User: The target is the bacterial ethyl tert-butyl ether degradation protein EthD.

Target sequence: MIRVSVLYANEPGKKFDHDYYKNRHMRLVSERLKDAGLVRYEVDKGIAGGAPGAPAPFISAGHLYFNSLADFQKGMGAHGKELMADIPNYTNIAPQIQISEVVV

Starting minibinder: SIVDAYREALEAVRASPDETIPSYFLYFLATIAIAEFGERDPEAREAAGIVIAGNGKPRKRDAIRFLRTYLRLAEQ

The two are predicted to dock like this:
């Protein structure tokens, strides 16, 4: 199983619309990627960093789970342009992307 | 298909008059390319890495290099 993590750094002066991300963008992502084998997704709201009093390093993150990289590639090939074009509707933070193998 | 997405992206980038290409889609494609080919093709890893370093606004020449490299590998 793989996890695609889309991380939004907590940057001073940047905007992030948590309600749009949860209720509009990630709903759209889920609807478009179900045919490509999306297993599940998660939406995070950052609450704290690891040091005492530290702000969260990421204001939000989305996580997409697929059985294989090929499934994710299929979904992005079919829908990726539309999904990425929606990003300015909820943030001006450039996403950071990590593809991980879920080992447990 | 993902290959059709790369071809469409290459055509769009070549048609652009701009020196930079604002596109998070290219960033996602480059991340996928590293995951698929990065360990076995150093040129593909380098080309994709430069697009990723562009942070959603890669230079046109770097975007073209990346897309051509990936299409060559995908057609093998």
């Amino acid at each position: 199983m793989i996890r695609v993590s889309v991380l939004y750094a907590n940057e001073p002066g940047k905007k992030f619309d948590h309600d749009y991300y949860k209720n509009r963008h990630m709903r759209l992502v889920s609807e478009r990627l179900k045919d490509a084998g999306l297993v599940r997704y998660e939406v995070d709201k950052g609450i704290a960093g690891g040091a005492p009093g530290a702000p969260a390093p990421f204001i939000s993150a989305g996580h997409l789970y697929f059985n294989s990289l090929a499934d994710f590639q299929k979904g992005m090939g079919a829908h990726g342009k539309e999904l990425m074009a929606d990003i300015p509707n909820y943030t001006n933070i450039a996403p950071q992307i990590q593809i991980s193998e879920v080992v447990v | 298909s993902i290959v059709d997405a790369y071809r469409e992206a290459l055509e769009a980038v070549r048609a652009s008059p701009d020196e930079t290409i604002p596109s998070y889609f290219l960033y996602f494609l480059a991340t996928i390319a590293i995951a698929e080919f990065g360990e076995r093709d150093p040129e593909a890893r380098e080309a994709a890495g430069i697009v990723i370093a562009g942070n959603g606004k890669p230079r046109k020449r770097d975007a073209i290099r990346f897309l051509r490299t990936y299409l060559r590998l995908a057609e093998q």

Model: All structures and binding changes here are computed predictions, not measurements.

User: Should I prioritize Y27->I, in the binder's second helix, when choosing which binders to make?

Model: Yes, predicted binding rises sharply, and this candidate becomes the running best. Tyrosine lies against target I97 and hydrogen-bonds to its backbone. Isoleucine keeps only the nonpolar contact, and binder F28 loses target F72. Those losses don't explain the gain, though a compact, branched side chain may fit this target strand better.

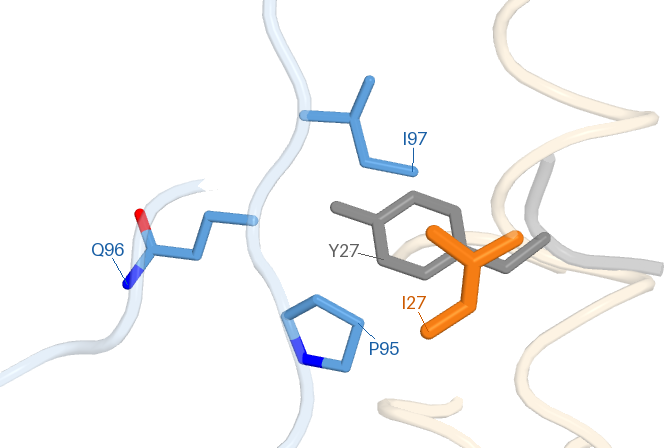
Y27->I beside target P95, Q96 and I97, with the old side chain gray, the new one orange and target residues blue. These views use one predicted model apiece and draw its polar contacts as dashes; a bond that most other predictions lack is treated as absent in the text.

User: Is binding worse or better with S16->D in a loop and F25->L in the second helix?

Model: Worse, by prediction, so neither is kept. Binder position 16 has no lasting contact either way. Leucine retains the ring's contacts with target G80, K81 and M84 but misses M76, while binder I27 picks up target P95. Shorter reach may be the cost, but the two replacements aren't separated.

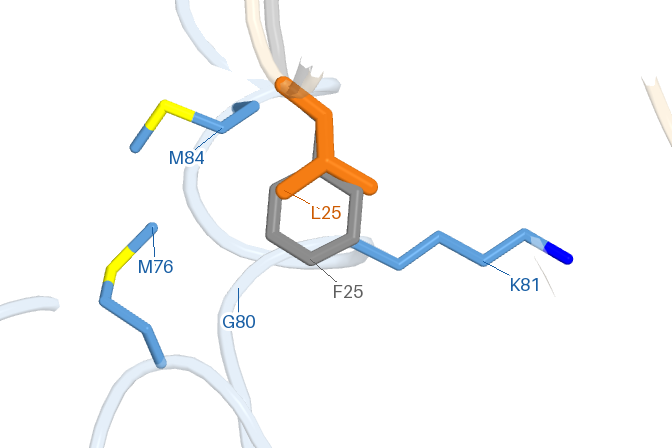
F25->L with target M76, G80, K81 and M84.

User: Comment on whether I2->Q, in the first helix, favours or disfavours binding.

Model: It disfavours predicted binding, so I2 stays. Isoleucine touches target Q73 and M76, whereas glutamine meets only Q73. Binder A5 gains target G77 and binder F28 regains target F72, but these apparently don't make up for losing a hydrophobic partner for the methionine.

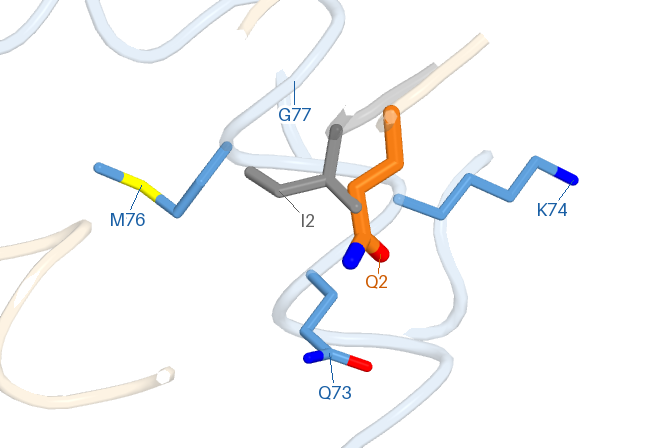
I2->Q with target Q73, K74, M76 and G77.

User: Compare the F28->W candidate, altered in the second helix, with the running best: which binds more tightly?

Model: The running best, by a wide predicted margin. Binder F28 sits among target V6, M76, M84 and I97. Tryptophan keeps these and adds V4 and F72, but binder F25 loses target M76. The larger ring probably crowds this hydrophobic site despite touching more of it.

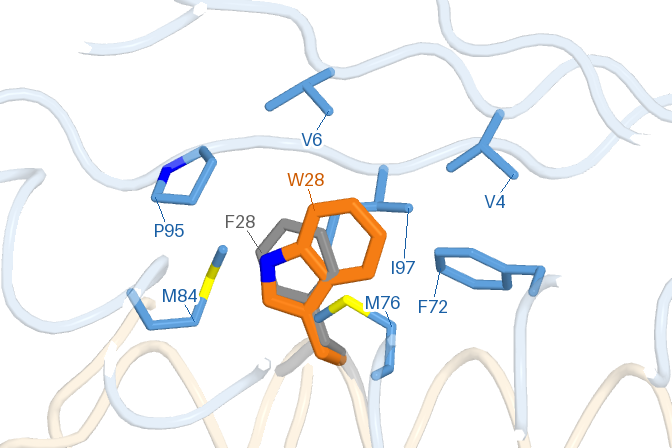
F28->W with target V4, V6, F72, M76, M84 and I97.

User: Before I put F25->K on the order sheet, does it hurt binding?

Model: Yes, predicted binding suffers badly, so F25 stays. Phenylalanine spans target M76, G80, K81 and M84, while lysine holds only M84. A flexible, charged chain is probably a poor cover for this helical surface, and target K81 may repel it.

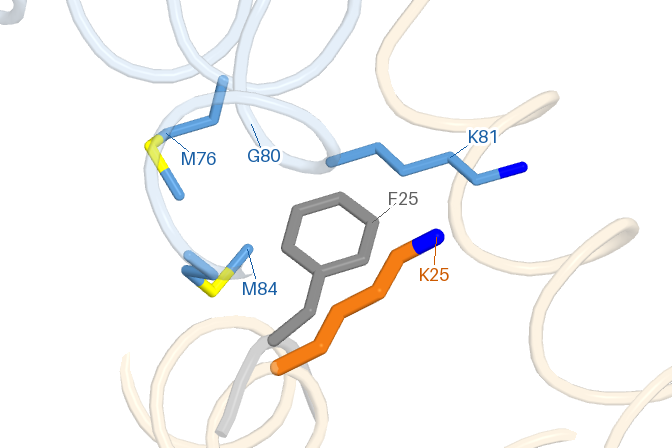
F25->K with target M76, G80, K81 and M84.

User: Should I prioritize I2->T?

Model: No, leave it out; predicted binding falls. Threonine still touches target Q73 and adds a hydrogen bond to its backbone, while binder A5 gains target G77. Like glutamine, however, it loses target M76, suggesting that isoleucine's nonpolar reach is worth more than the new bond.

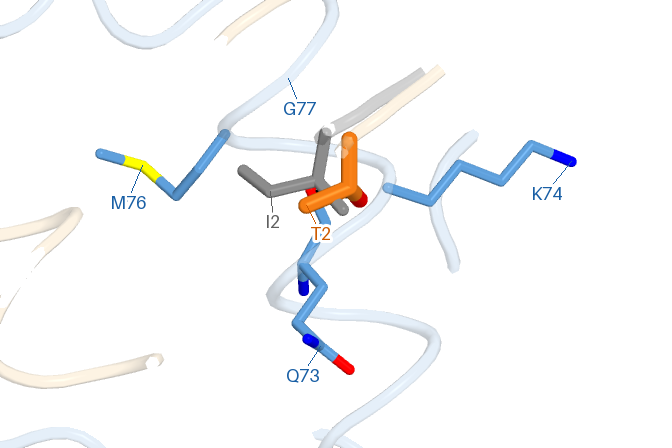
I2->T with target Q73, K74, M76 and G77.

User: Is binding worse or better with F28->Q?

Model: Far worse in the prediction, and the running best stands. Phenylalanine contacts target V6, M76, M84 and I97, but the glutamine candidate can't be placed reliably, so its contacts are unknown. Burying a polar amide among those oily side chains would plausibly be costly.

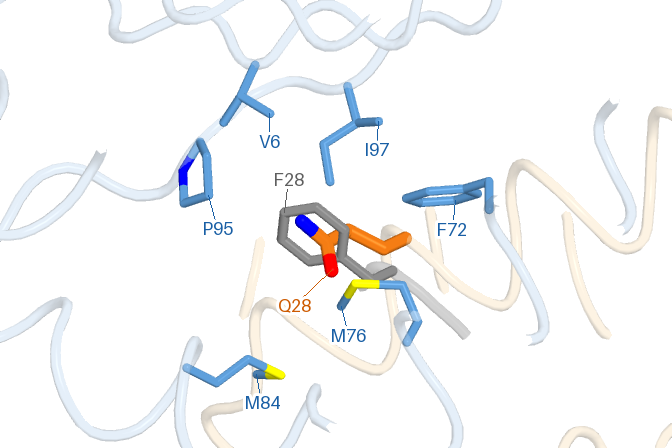
F28->Q with target V6, F72, M76, M84 and I97.

User: Does I2->H, together with T31->I in the second helix, favour or disfavour binding?

Model: The pair strongly disfavours predicted binding and is dropped. Histidine keeps target Q73 but loses M76, as the other polar replacements there do. Isoleucine at binder position 31 meets target I97 and I99, just as threonine does. Its extra bulk might add to the damage, but neither replacement can be blamed alone.

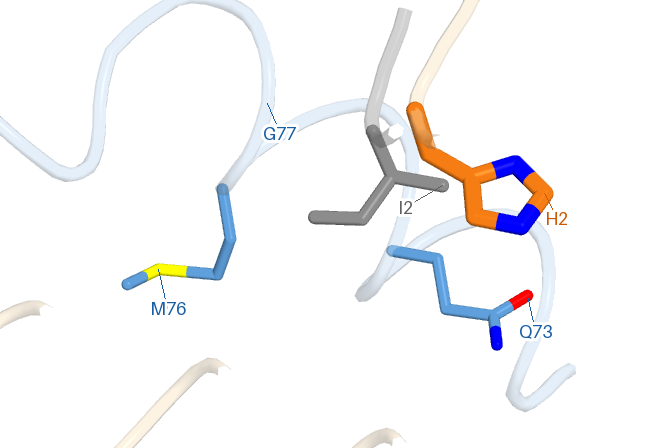
I2->H with target Q73, M76 and G77.

User: Which binds more tightly, the running best or a candidate with T31->S and A35->T in the second helix?

Model: The running best is predicted to. Serine lacks threonine's methyl group and keeps target I97 while losing I99. Binder I27 also loses target I97, and binder position 35 touches target L69 either way. Thinner packing along the target strand is a plausible cause, though A35->T may contribute.

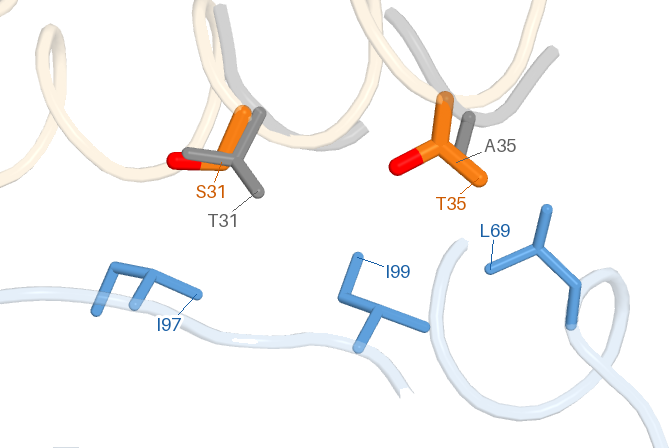
T31->S and A35->T with target L69, I97 and I99.

User: Before I order S1->Y at the binder's tip with E8->L in its first helix, do they hurt binding?

Model: Yes, modelled binding suffers, and both are left behind. Serine grazes target G77, whereas tyrosine finds no stable partner, and binder position 8 has none before or after. The contacts explain little, beyond showing that the added hydrophobic surface goes unused by the target.

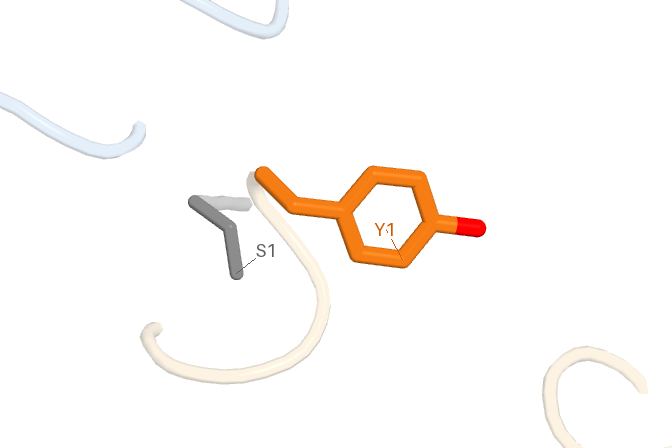
S1->Y, with no target residue near enough to draw.

User: Should I prioritize A12->E in the first helix with N55->K in a loop?

Model: Yes, predicted binding rises, and both join Y27->I in the running best. Alanine has no steady partner, but glutamate forms a salt bridge with target K81. Binder position 55 only brushes target A94 either way, and binder I27 gains target P95. The charge pairing is an appealing explanation, although this candidate doesn't isolate it.

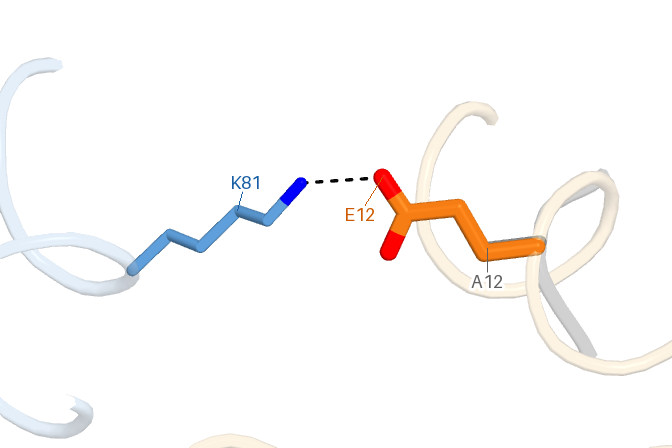
A12->E with target K81.

User: Is binding worse or better with I27->F?

Model: Much worse, as modelled, so I27 stays. Both side chains touch target P95 and I97. With phenylalanine, binder Y24 loses target P88 and binder A5 gains target G77, hinting at a shifted fit. Since tyrosine also does far worse than isoleucine, this spot seems ill suited to an aromatic ring.

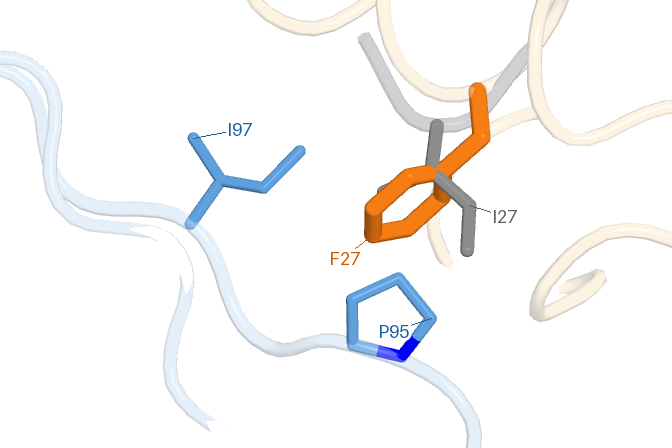
I27->F with target P95 and I97.

User: Comment on whether A5->V in the first helix, with K55->H, favours or disfavours binding.

Model: The pair disfavours predicted binding and isn't kept. Valine rests on target G77, which alanine only skims, while histidine, like lysine, hardly reaches target A94. Binder F28 gains target F72, but binder I2 loses target M76. Valine may nudge the first helix out of place, though histidine's share is unknown.

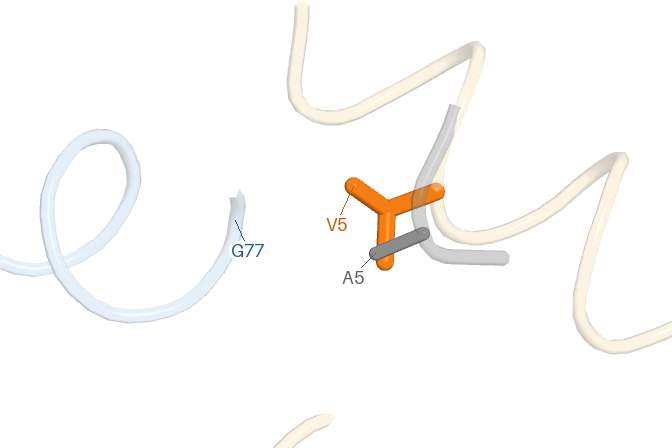
A5->V with target G77.

User: Compare I32->F, in the second helix, with the running best: which binds more tightly?

Model: The running best does, in the prediction. Isoleucine fits against target F72, Q73 and M76; phenylalanine touches L69 and Q73 instead. Binder I2 and F25 both lose target M76, binder F28 trades target V6 for F72, and binder Y24 gains target M84. The ring seems to disrupt the cluster around target M76.

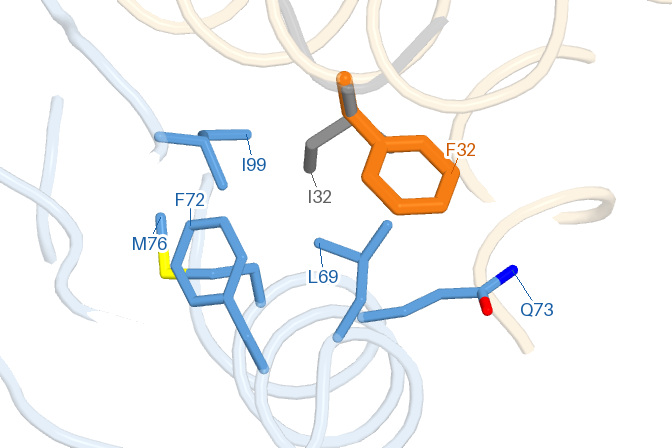
I32->F with target L69, F72, Q73, M76 and I99.

User: Before I put F25->S on the order sheet, does it hurt binding?

Model: Yes, binding is expected to weaken, so F25 remains. Serine keeps target M84 but gives up M76, G80 and K81. Taken with the lysine and leucine candidates, this suggests that a broad nonpolar ring best covers the surface around target G80, which has no side chain.

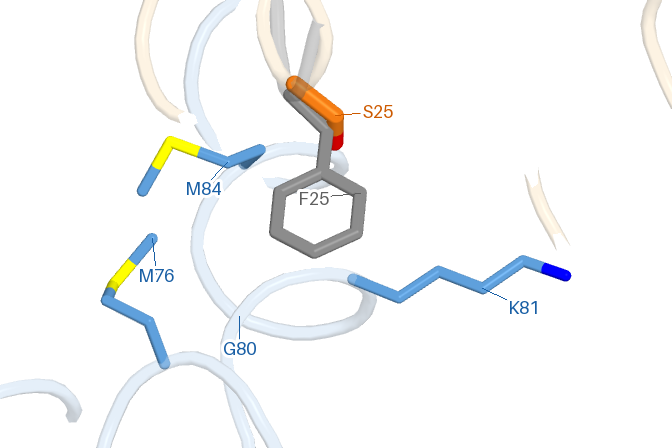
F25->S with target M76, G80, K81 and M84.

User: Should I prioritize E12->V combined with Y24->W in the second helix?

Model: No, set it aside; computed binding falls. Valine cannot form the salt bridge to target K81. Tyrosine lies on target I87, P88, A94 and P95; tryptophan exchanges P88 for the loop residues N92 and I93. Either the lost charge pair or the ring's shift toward the loop could be responsible.

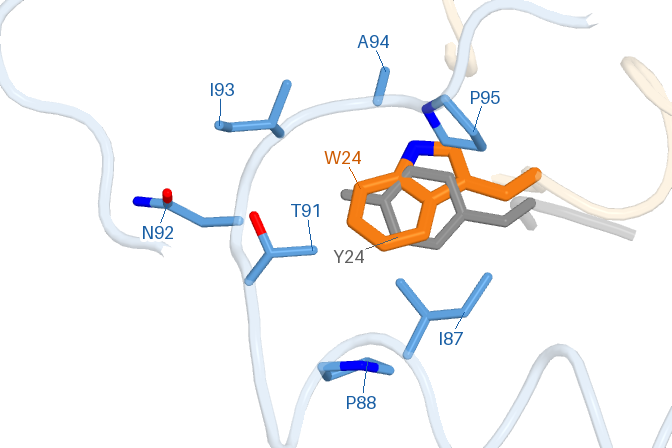
Y24->W with target I87, P88, N92, I93, A94 and P95.

User: Is binding worse or better with F28->V?

Model: Better, by prediction, and it joins the running best. Valine gives up target V6 but keeps M76, M84 and I97, while binder Y24 gains target M84. Given how poorly tryptophan and glutamine fare, a small hydrophobic side chain may let the helix settle without burying a polar group.

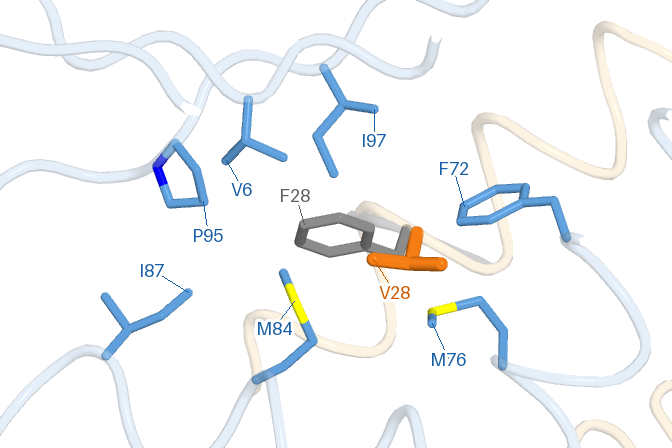
F28->V with target V6, M76, M84 and I97.

User: Does Y24->W on its own now favour or disfavour binding?

Model: It strongly disfavours predicted binding, so Y24 stays. Tryptophan retains target I87, A94 and P95 but loses M84 and P88, while binder A35 gains target L69. Here the loss belongs to this replacement alone. Both tryptophan candidates lose target P88, suggesting that tyrosine better fits between the target's helix and loop.

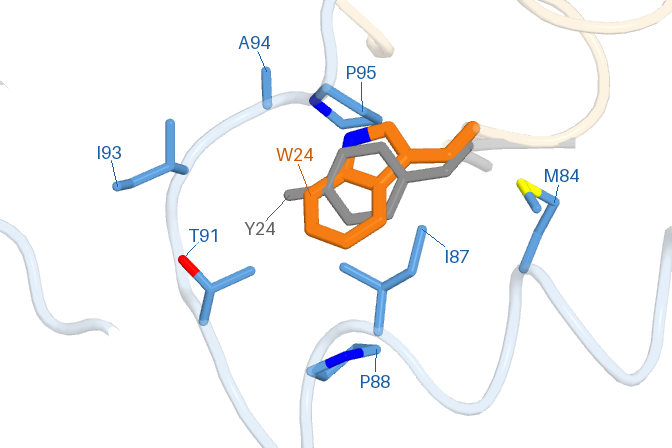
Y24->W with target M84, I87, P88, A94 and P95.

User: Compare the K55->R candidate with the running best: which binds more tightly?

Model: Neither; their predicted binding is about equal, and K55 is retained. Both positively charged side chains only graze target A94, so this conservative loop replacement probably gives the target little to distinguish.

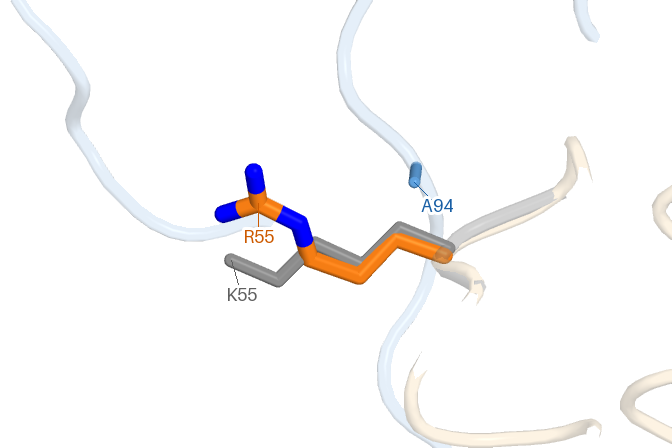
K55->R with target A94.

User: Which design is best overall?

Model: The one carrying A12->E, Y27->I, F28->V and N55->K. Its interface is confidently modelled, and its predicted binding is far better than the starting design's.

Final sequence: SIVDAYREALEEVRASPDETIPSYFLIVLATIAIAEFGERDPEAREAAGIVIAGKGKPRKRDAIRFLRTYLRLAEQ

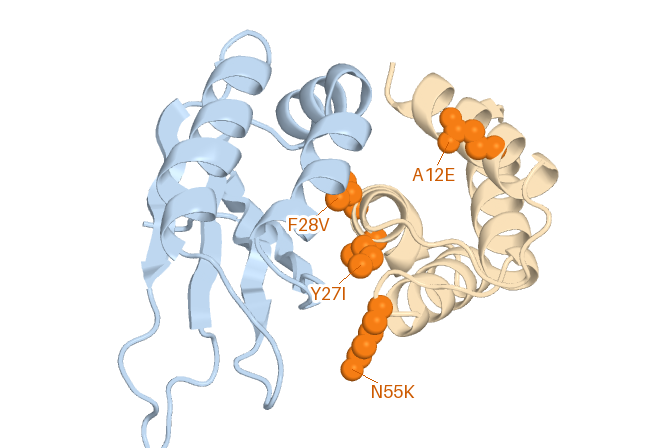
The final complex, with the target pale blue, the binder pale orange and side chains that differ from the start as orange spheres.

User: What does this target want from a binder?

Model: The predictions favour a closely fitted, mostly hydrophobic face on the binder's second helix. At its centre, they prefer compact, branched side chains: I27 against target P95 and I97, V28 against target M76, M84 and I97, and I32 against target F72, Q73 and M76. Rings suit the neighbouring positions, with Y24 bridging the target's helix and loop from M84 to P95, and F25 covering target G80, K81 and M84.

Around that core, they favour a nonpolar I2 reaching target M76. Binder T31 on target I97 and I99 and an acidic E12 opposite target K81 also look worth keeping, though that evidence comes from paired replacements. Binder E36 hydrogen-bonds to target Q73, but its importance is untested.

The predictions argue against aromatic rings at binder positions 27, 28 and 32, tryptophan at 24, and polar or charged side chains at 2, 25 and 28. Fit appears to matter more than how much of the target a side chain touches.